Substitutions in a minibinder against a DUF4440 domain-containing protein

The target is a DUF4440 domain-containing protein with this sequence: METDNDKLQVLEVTRQLTLLLMIYKNVVEMNKILDPSFTLTHITGYVQSKEEWFSDIESERMKYYSCTEIKASVKIDGDKAIFVGQNLLDAQIWGTRNNWRLQQTMHLEKRNGKWIILKSVATTF

The starting minibinder has this sequence: SSEDARLFARRIIFLAQVLLNADHMSESEVRSIRNSLRRLVREARRRGDSVMDEVLDAAREENPEVAALLERLARREER

Structure prediction before any mutation:
Amino acid sequence: METDNDKLQVLEVTRQLTLLLMIYKNVVEMNKILDPSFTLTHITGYVQSKEEWFSDIESERMKYYSCTEIKASVKIDGDKAIFVGQNLLDAQIWGTRNNWRLQQTMHLEKRNGKWIILKSVATTF
Amino acid sequence: SSEDARLFARRIIFLAQVLLNADHMSESEVRSIRNSLRRLVREARRRGDSVMDEVLDAAREENPEVAALLERLARREER
């Protein structure tokens, strides 16, 4: 069924972001899978633009060292998807390093055969 | 600058939110985060009333419980 292939593609792109591109500070490749108006909502409720987030990554105000995936799920609805991932994230977030327990809810849309991430909302678990 | 104050506020508000959500953290981690937060609040007050006011205003907009925590910490650091 096409939905199973779509789930694998969504898992691939979200894992590429969290398990690879963020850790290696590859904002160029991140920009290719994130919507032009992508936002990251932090556990505080602060909505951060893509440009501000990339600036924090490049300056190492946010630095990601490793990510251990505990749980992941995907719901597909046509050309839209919701990814939910629960991770242990070893990161320095605005100057404080810890192993953070973060749930990331990502909204995606399929465009020209590719899944693009529209926004990510972080909560604790 | 105003941008620097906003970035400073982000650090303080984030640590306060972490403490509110600390159910799964060890006692030593909580103590370390709390101490870091106390140091940042002291620094905000030393930089001037406008810096701490901006921190509290941002916290009130984002989460009243965070703001209440920071207000208590700010009073303790006055001595």

All structures, and all judgments of whether a change strengthens, weakens or preserves binding, are computed rather than measured.

The first design changes the binder's methionine 25 to leucine. Met25 sits in the loop after the first helix and only grazes the target's Asn98. Predicted affinity decreases. Leucine makes no lasting contact with the target, perhaps because its shorter, branched side chain cannot reach the surface from here.

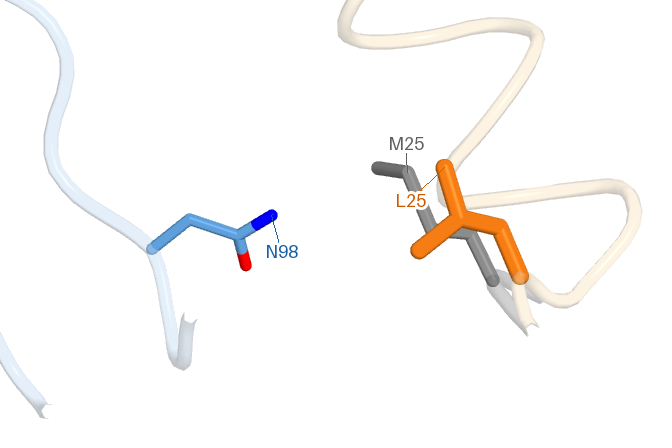
Methionine 25 to leucine near the target's Asn98, with the old side chain gray, the new one orange and target residues blue. These views use one predicted model apiece and draw its polar contacts as dashes; the text goes by what most predictions agree on, which may be fewer bonds.

Again from the starting sequence, the next design changes methionine 25 to tyrosine, replacing the same light touch on Asn98. It ranks higher and becomes the best design so far. Tyr25 lies against the target's Trp100 and Arg101 and hydrogen bonds to the Arg101 backbone, while the binder's His24 shifts from Arg101 to the target's Phe125. Tyrosine probably suits this strand because it offers both a broad ring and a polar group.

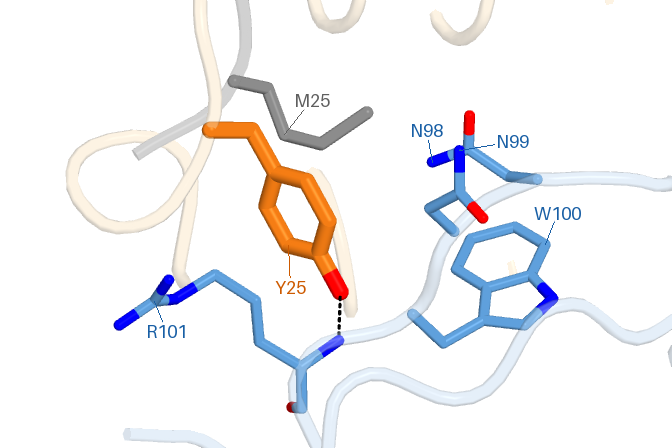
Methionine 25 to tyrosine, with target residues Asn98, Asn99, Trp100 and Arg101.

With Tyr25 carried forward, glutamate 29 to methionine alters a residue in the binder's second helix that brushes the target's Asn98 and Asn99. The predicted effect is negative. Met29 does rest against Asn98 and Trp100, and the binder gains hydrogen bonds elsewhere, so the contacts do not explain the loss. Possibly the two asparagines favor a polar neighbor.

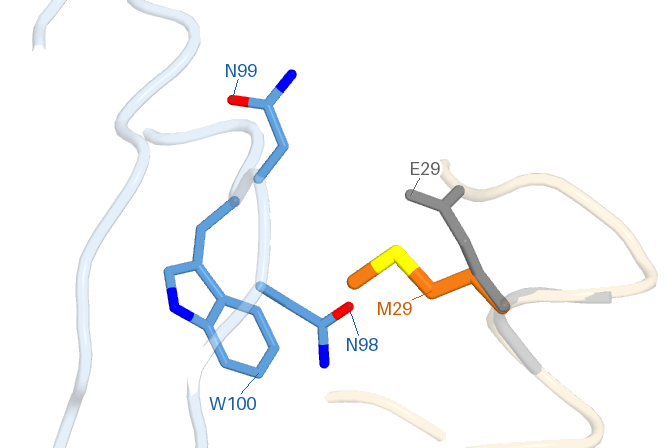
Glutamate 29 to methionine, with target residues Asn98, Asn99 and Trp100.

Leucine 15 to tyrosine changes a first-helix residue that rests on the target's Thr96. This design scores far below the best so far, and its placement on the target cannot be predicted reliably. The ring may be too bulky for the space that leucine fills.

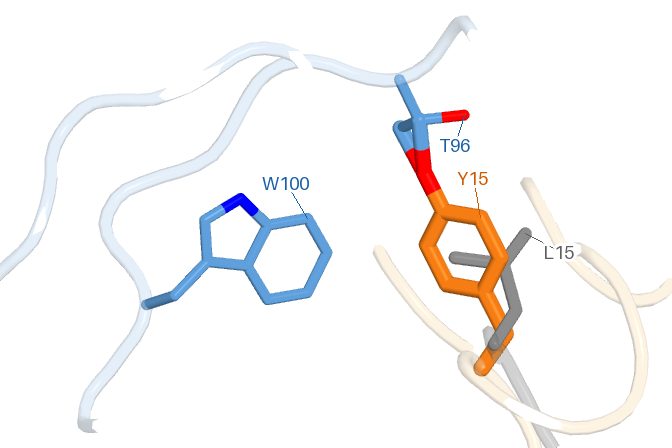
Leucine 15 to tyrosine, with target residues Thr96 and Trp100.

One design combines arginine 10 to tyrosine, histidine 24 to tryptophan and glutamate 62 to aspartate. Arg10, in the first helix, lies against the target's Tyr46 and Trp94. His24 contacts its Thr124 and Phe125 and hydrogen bonds to the Phe125 backbone, while Glu62, in the third helix, skims its Thr44 and Tyr46. Predicted affinity decreases sharply. No dependable arrangement of the complex emerges, and the loss cannot be assigned to any one substitution.

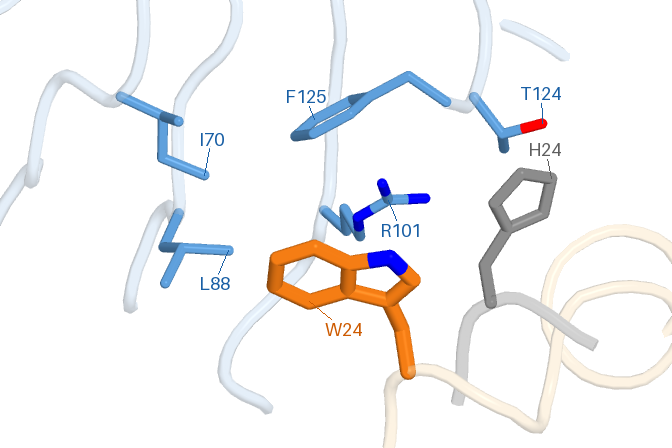
Histidine 24 to tryptophan, with target residues including Arg101, Thr124 and Phe125.

Arginine 10 to valine tests the contact with the target's Tyr46 and Trp94 alone. The design ranks much lower. Valine still touches both rings, but the binder's Asn21 leaves the target's Thr124 and Tyr25 no longer rests against Arg101. A new salt bridge from the binder's Arg6 to the target's Glu52 does not compensate. Aromatic rings interact well with arginine's flat, positively charged tip, which valine presumably cannot imitate.

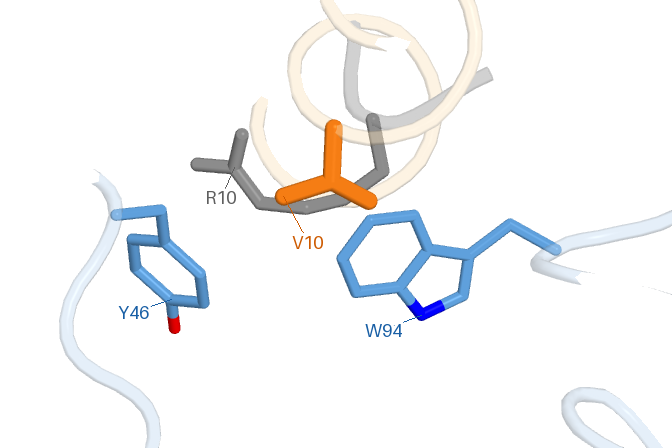
Arginine 10 to valine, with target residues Tyr46 and Trp94.

Next come arginine 10 to glutamine, isoleucine 13 to valine and tyrosine 25 to asparagine, together. On the target, Arg10 meets Tyr46 and Trp94, the first helix's Ile13 meets Thr44, and Tyr25 meets Trp100 and Arg101. The predicted effect is strongly negative, and the binder's position is uncertain. Three contacting side chains shrink at once, and their shares in the loss cannot be separated.

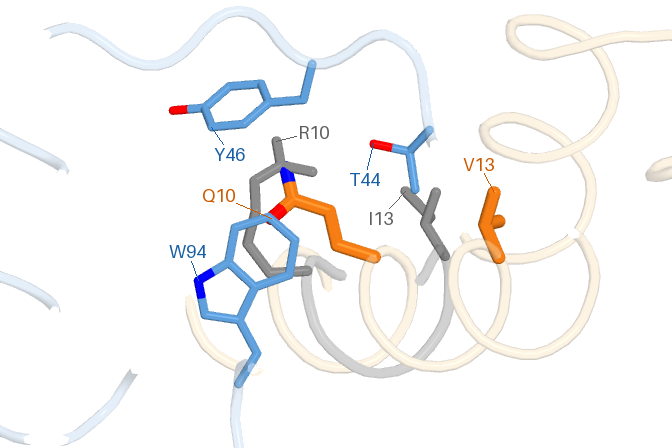
Arginine 10 to glutamine and isoleucine 13 to valine, with target residues Thr44, Tyr46 and Trp94.

Another design joins leucine 7 to lysine, isoleucine 13 to leucine and tyrosine 25 to glutamine. Leu7, early in the first helix, just reaches the target's Arg61, Ile13 rests on its Thr44, and Tyr25 lies along its Trp100 and Arg101. The combination scores below the best so far. Lys7 puts a positive charge near Arg61, Leu13 hardly meets Thr44, and Gln25 only brushes the target's Asn99 and Arg101. Repulsion or looser packing could each outweigh the gains elsewhere, which include a salt bridge from Arg10 to the target's Glu52.

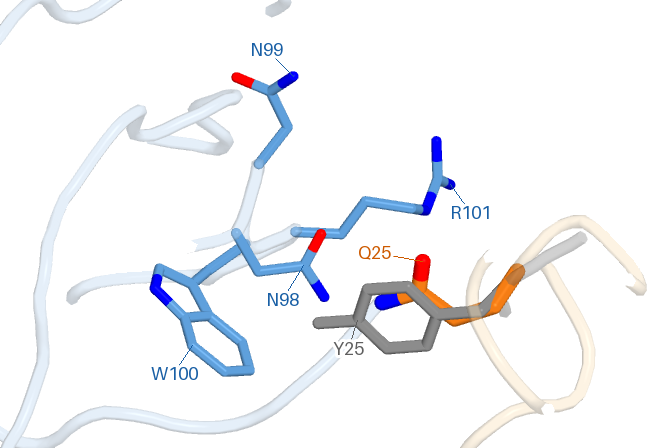
Tyrosine 25 to glutamine, with target residues Asn98, Asn99, Trp100 and Arg101.

Phenylalanine 14 to methionine changes a first-helix residue nestled among the target's Ile43, Thr44, Ile93, Trp94 and Trp100. Predicted affinity decreases greatly, and the modelled complex is too uncertain to interpret. Methionine is also hydrophobic, so this largely nonpolar pocket probably needs the breadth and rigidity of a ring.

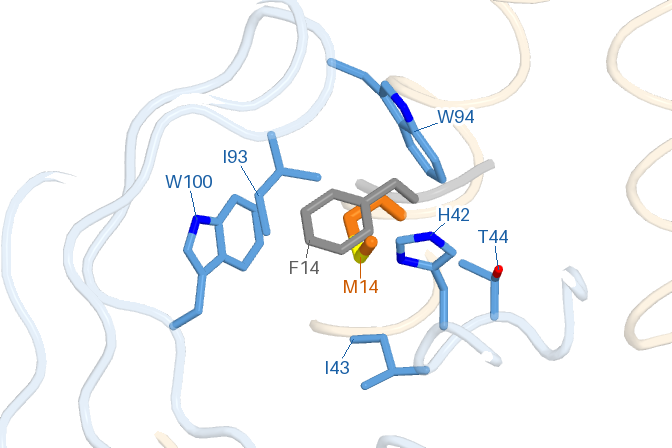
Phenylalanine 14 to methionine, with target residues including Ile43, Thr44, Ile93, Trp94 and Trp100.

Arginine 10 to alanine again changes the binder residue lying against the target's Tyr46 and Trp94. It ranks far lower. Alanine keeps contact with Trp94 but loses Tyr46. Since valine touches both and also fares poorly, arginine's length or charge seems to matter more than contact alone.

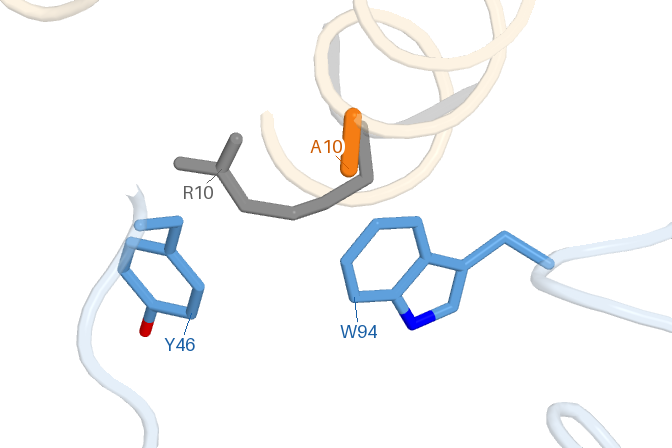
Arginine 10 to alanine, with target residues Tyr46 and Trp94.

Asparagine 21 to aspartate alters a residue near the end of the first helix that sits against the target's Thr124. Predicted affinity increases, making this the best design so far. Asp21 keeps the contact and adds a hydrogen bond to Thr124. The two side chains are nearly the same shape, so the gain plausibly comes from the charged carboxylate, a good acceptor for a threonine hydroxyl.

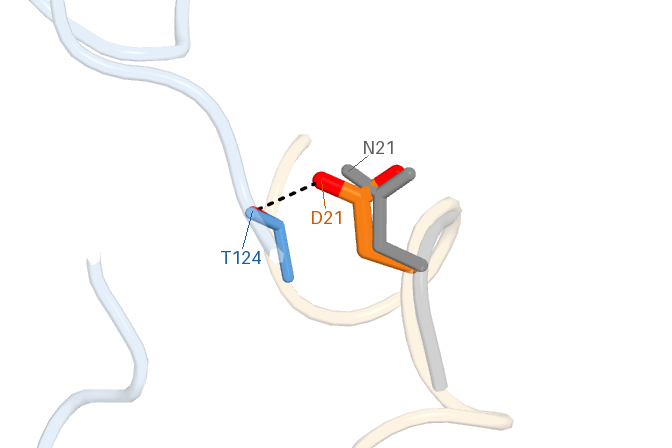
Asparagine 21 to aspartate, with the target's Thr124.

Now carrying Tyr25 and Asp21, the binder receives isoleucine 13 to leucine, arginine 38 to leucine and arginine 76 to glutamate. Ile13 contacts the target's Thr44, while Arg38 and Arg76, in the second and fourth helices, have no persistent target partner. The predicted effect is negative. Leu13 only skims Thr44, the binder's Phe14 loses that threonine, and the other two positions still make no lasting contact. The same loosening at Thr44 appears in the earlier Leu13 design, which suggests that isoleucine fits better, though neither design isolates it.

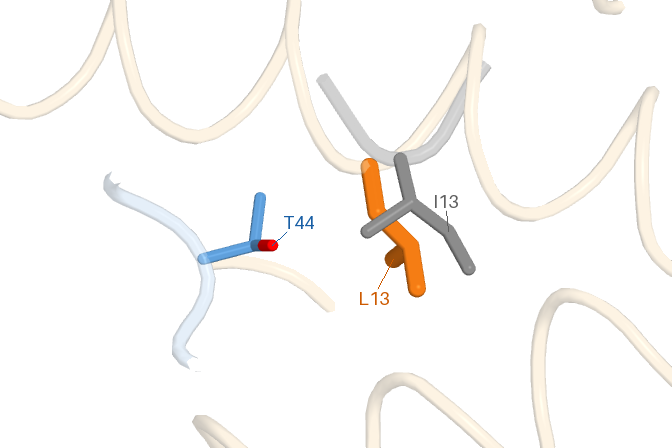
Isoleucine 13 to leucine, with the target's Thr44.

Tyrosine 25 to glutamine, this time alone, replaces the ring that lies against the target's Trp100 and Arg101 and the bond to that arginine's backbone. The design scores far below the best so far. Gln25 keeps only a faint contact with Arg101. The binder's His24 also loses its contact with Thr124 and its bond to Phe125, and Ile33 comes away from Trp100. Polarity without a ring appears insufficient here.

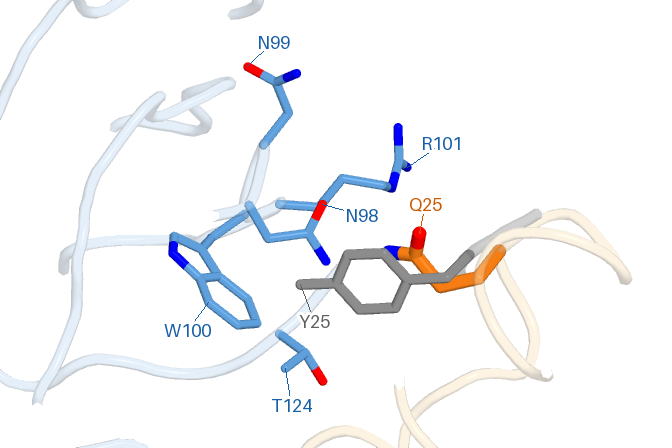
Tyrosine 25 to glutamine, with target residues including Trp100, Arg101 and Thr124.

Histidine 24 to glycine removes a loop side chain. His24 touches the target's Thr124 and Phe125, hydrogen bonds to the Phe125 backbone, and bonds to Arg101 through its own backbone. Predicted affinity is essentially unchanged, and histidine is retained. Gly24 scarcely reaches Arg101 and Phe125, and the binder's Tyr25 and Ile33 leave Trp100. However, its Leu15 now meets Trp100, and its Arg11 and Asp21 gain hydrogen bonds to the target's Thr96 and Thr124, respectively. These gains may offset the losses.

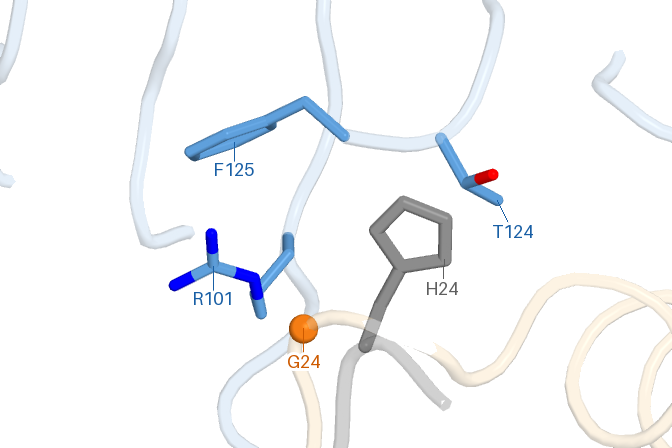
Histidine 24 to glycine, with target residues Arg101, Thr124 and Phe125.

Leucine 7 to tryptophan, arginine 11 to methionine and tyrosine 25 to serine are made together. Leu7 grazes the target's Arg61, the first helix's Arg11 lies on its Trp94 and hydrogen bonds to that residue's backbone, and Tyr25 meets its Trp100 and Arg101. This design ranks much lower and has no trustworthy binding geometry. Losing the tyrosine might be enough, so little can be concluded about positions 7 and 11.

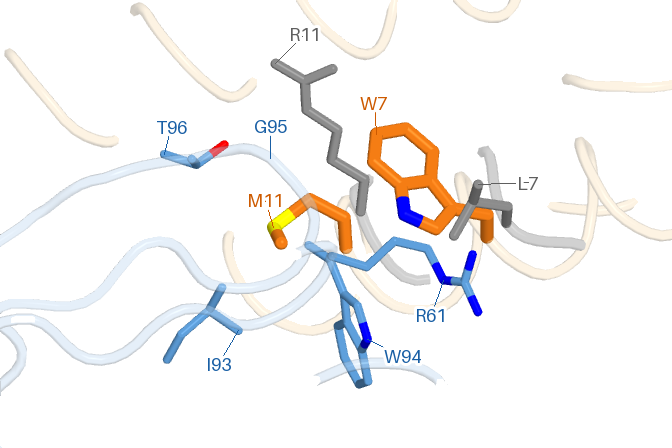
Arginine 11 to methionine and leucine 7 to tryptophan, with target residues including Arg61, Trp94 and Thr96.

Tyrosine 25 to methionine puts the starting residue in place of the ring beside the target's Trp100 and Arg101. The predicted effect is large and negative. Met25 again just brushes the target's Asn98, and the binder's His24 loses its Thr124 contact and its backbone bond to Arg101. A flexible nonpolar chain seems no better a stand-in for tyrosine than a polar one.

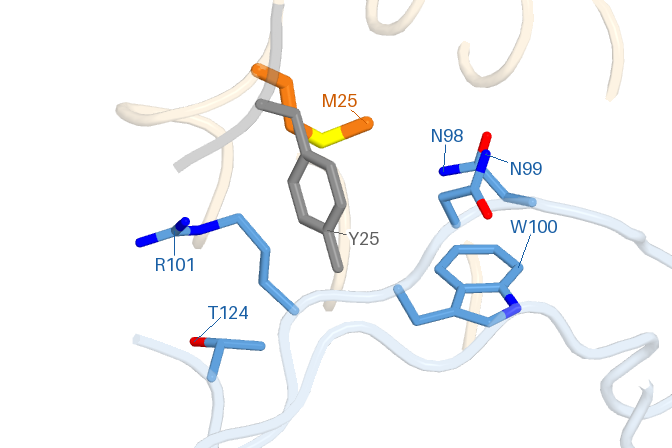
Tyrosine 25 to methionine, with target residues including Asn98, Trp100 and Arg101.

The following design changes leucine 7 to lysine, arginine 10 to leucine and leucine 15 to aspartate. On the target, these residues respectively skim Arg61, lie against Tyr46 and Trp94, and rest on Thr96. Predicted affinity decreases steeply, with no well-defined complex. Like charges near Arg61, the loss of Arg10 and a carboxylate replacing a nonpolar contact are all plausible causes.

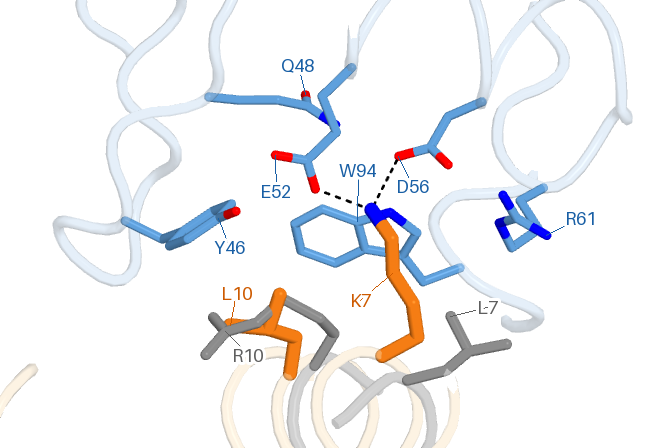
Leucine 7 to lysine and arginine 10 to leucine, with target residues including Tyr46, Arg61 and Trp94.

Glutamine 17 to methionine changes a first-helix residue lying against the target's Ile43 and Thr44. It scores below the best so far. Met17 keeps both contacts, so the local packing does not account for the drop. Further along the binder, His24 loses its Thr124 contact and two hydrogen bonds, which may reflect a shifted fit.

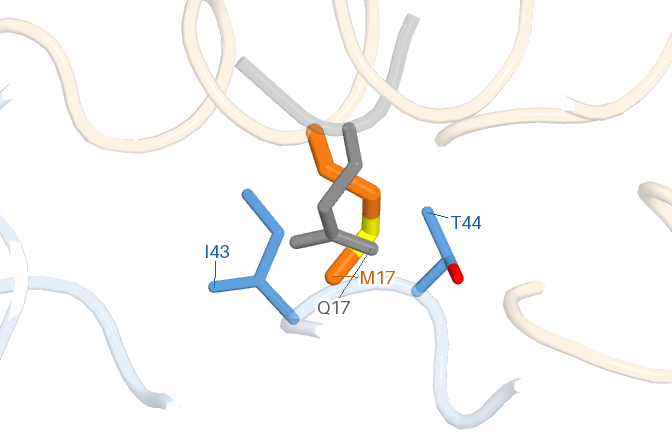
Glutamine 17 to methionine, with target residues Ile43 and Thr44.

Glutamine 17 to lysine is combined with glutamate 29 to glutamine and glutamate 62 to asparagine. Gln17 rests on the target's Ile43 and Thr44, Glu29 brushes its Asn98 and Asn99, and Glu62 skims its Thr44 and Tyr46. The design ranks higher, and all three substitutions are kept. Lys17 preserves both contacts, Gln29 hydrogen bonds to Asn98 and the Asn99 backbone, and Asn62 lightly touches Thr44. The binder's Asn63 gains a bond to the Thr44 backbone, although Asp21 loses its bond to Thr124 and Phe14 leaves Thr44. Glutamine's amide can both donate and accept hydrogen bonds, which may suit the asparagines, but no single substitution can be credited.

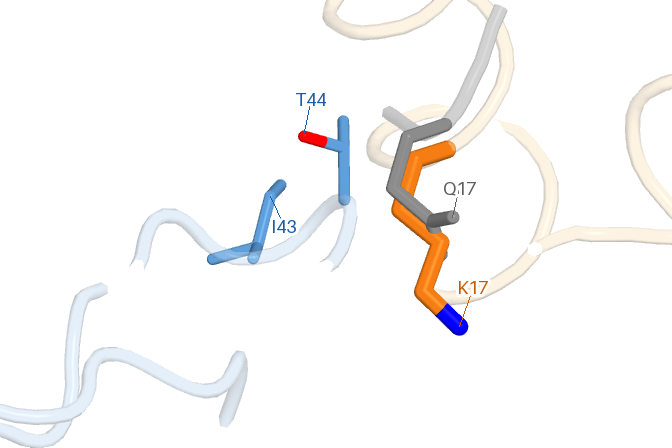
Glutamine 17 to lysine, with target residues Ile43 and Thr44.

This design, with Lys17, Asp21, Tyr25, Gln29 and Asn62, is the best overall. It ranks far above the start, and its interface is predicted with confidence. Its sequence is: SSEDARLFARRIIFLAKVLLDADHYSESQVRSIRNSLRRLVREARRRGDSVMDEVLDAARENNPEVAALLERLARREER

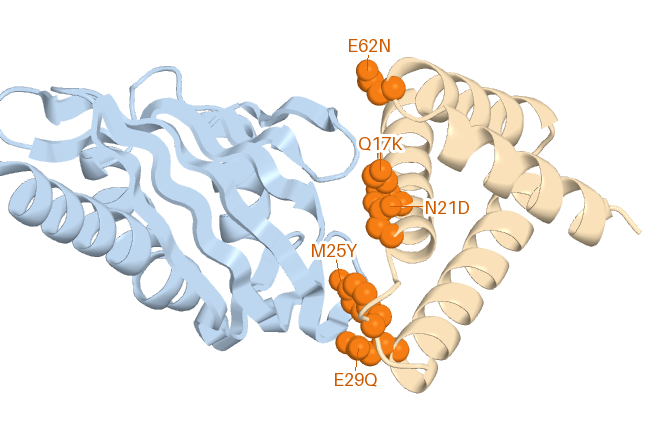
The final complex, with the target pale blue, the binder pale orange and side chains that differ from the start as orange spheres.

The predictions favor a binder whose first helix covers the target's Trp94 and Trp100. Phenylalanine at binder position 14 fills the pocket they form with Ile43 and Ile93. Arginine at 10 lies against Tyr46 and Trp94 and, in the final model, pairs with the target's Glu52, and every design that replaces it ranks far lower. Leucine at 15 suits the target's Thr96. The binder's Arg11 at Trp94, Ile13 at Thr44 and Val18 at Trp100 also contribute contacts, though none is tested alone.

Beyond that core, the predictions favor tyrosine at 25 beside the target's Trp100 and Arg101, and aspartate at 21 beside its Thr124, although that hydrogen bond does not persist. Lysine at 17, glutamine at 29 and asparagine at 62 are supported only as a set, while position 24 tolerates glycine. They disfavor small residues at 10, methionine at 14, 17 or 29, tyrosine at 15, and leucine, methionine or glutamine at 25. Leucine at 13 and a positive charge at 7, near the target's Arg61, are less certain liabilities.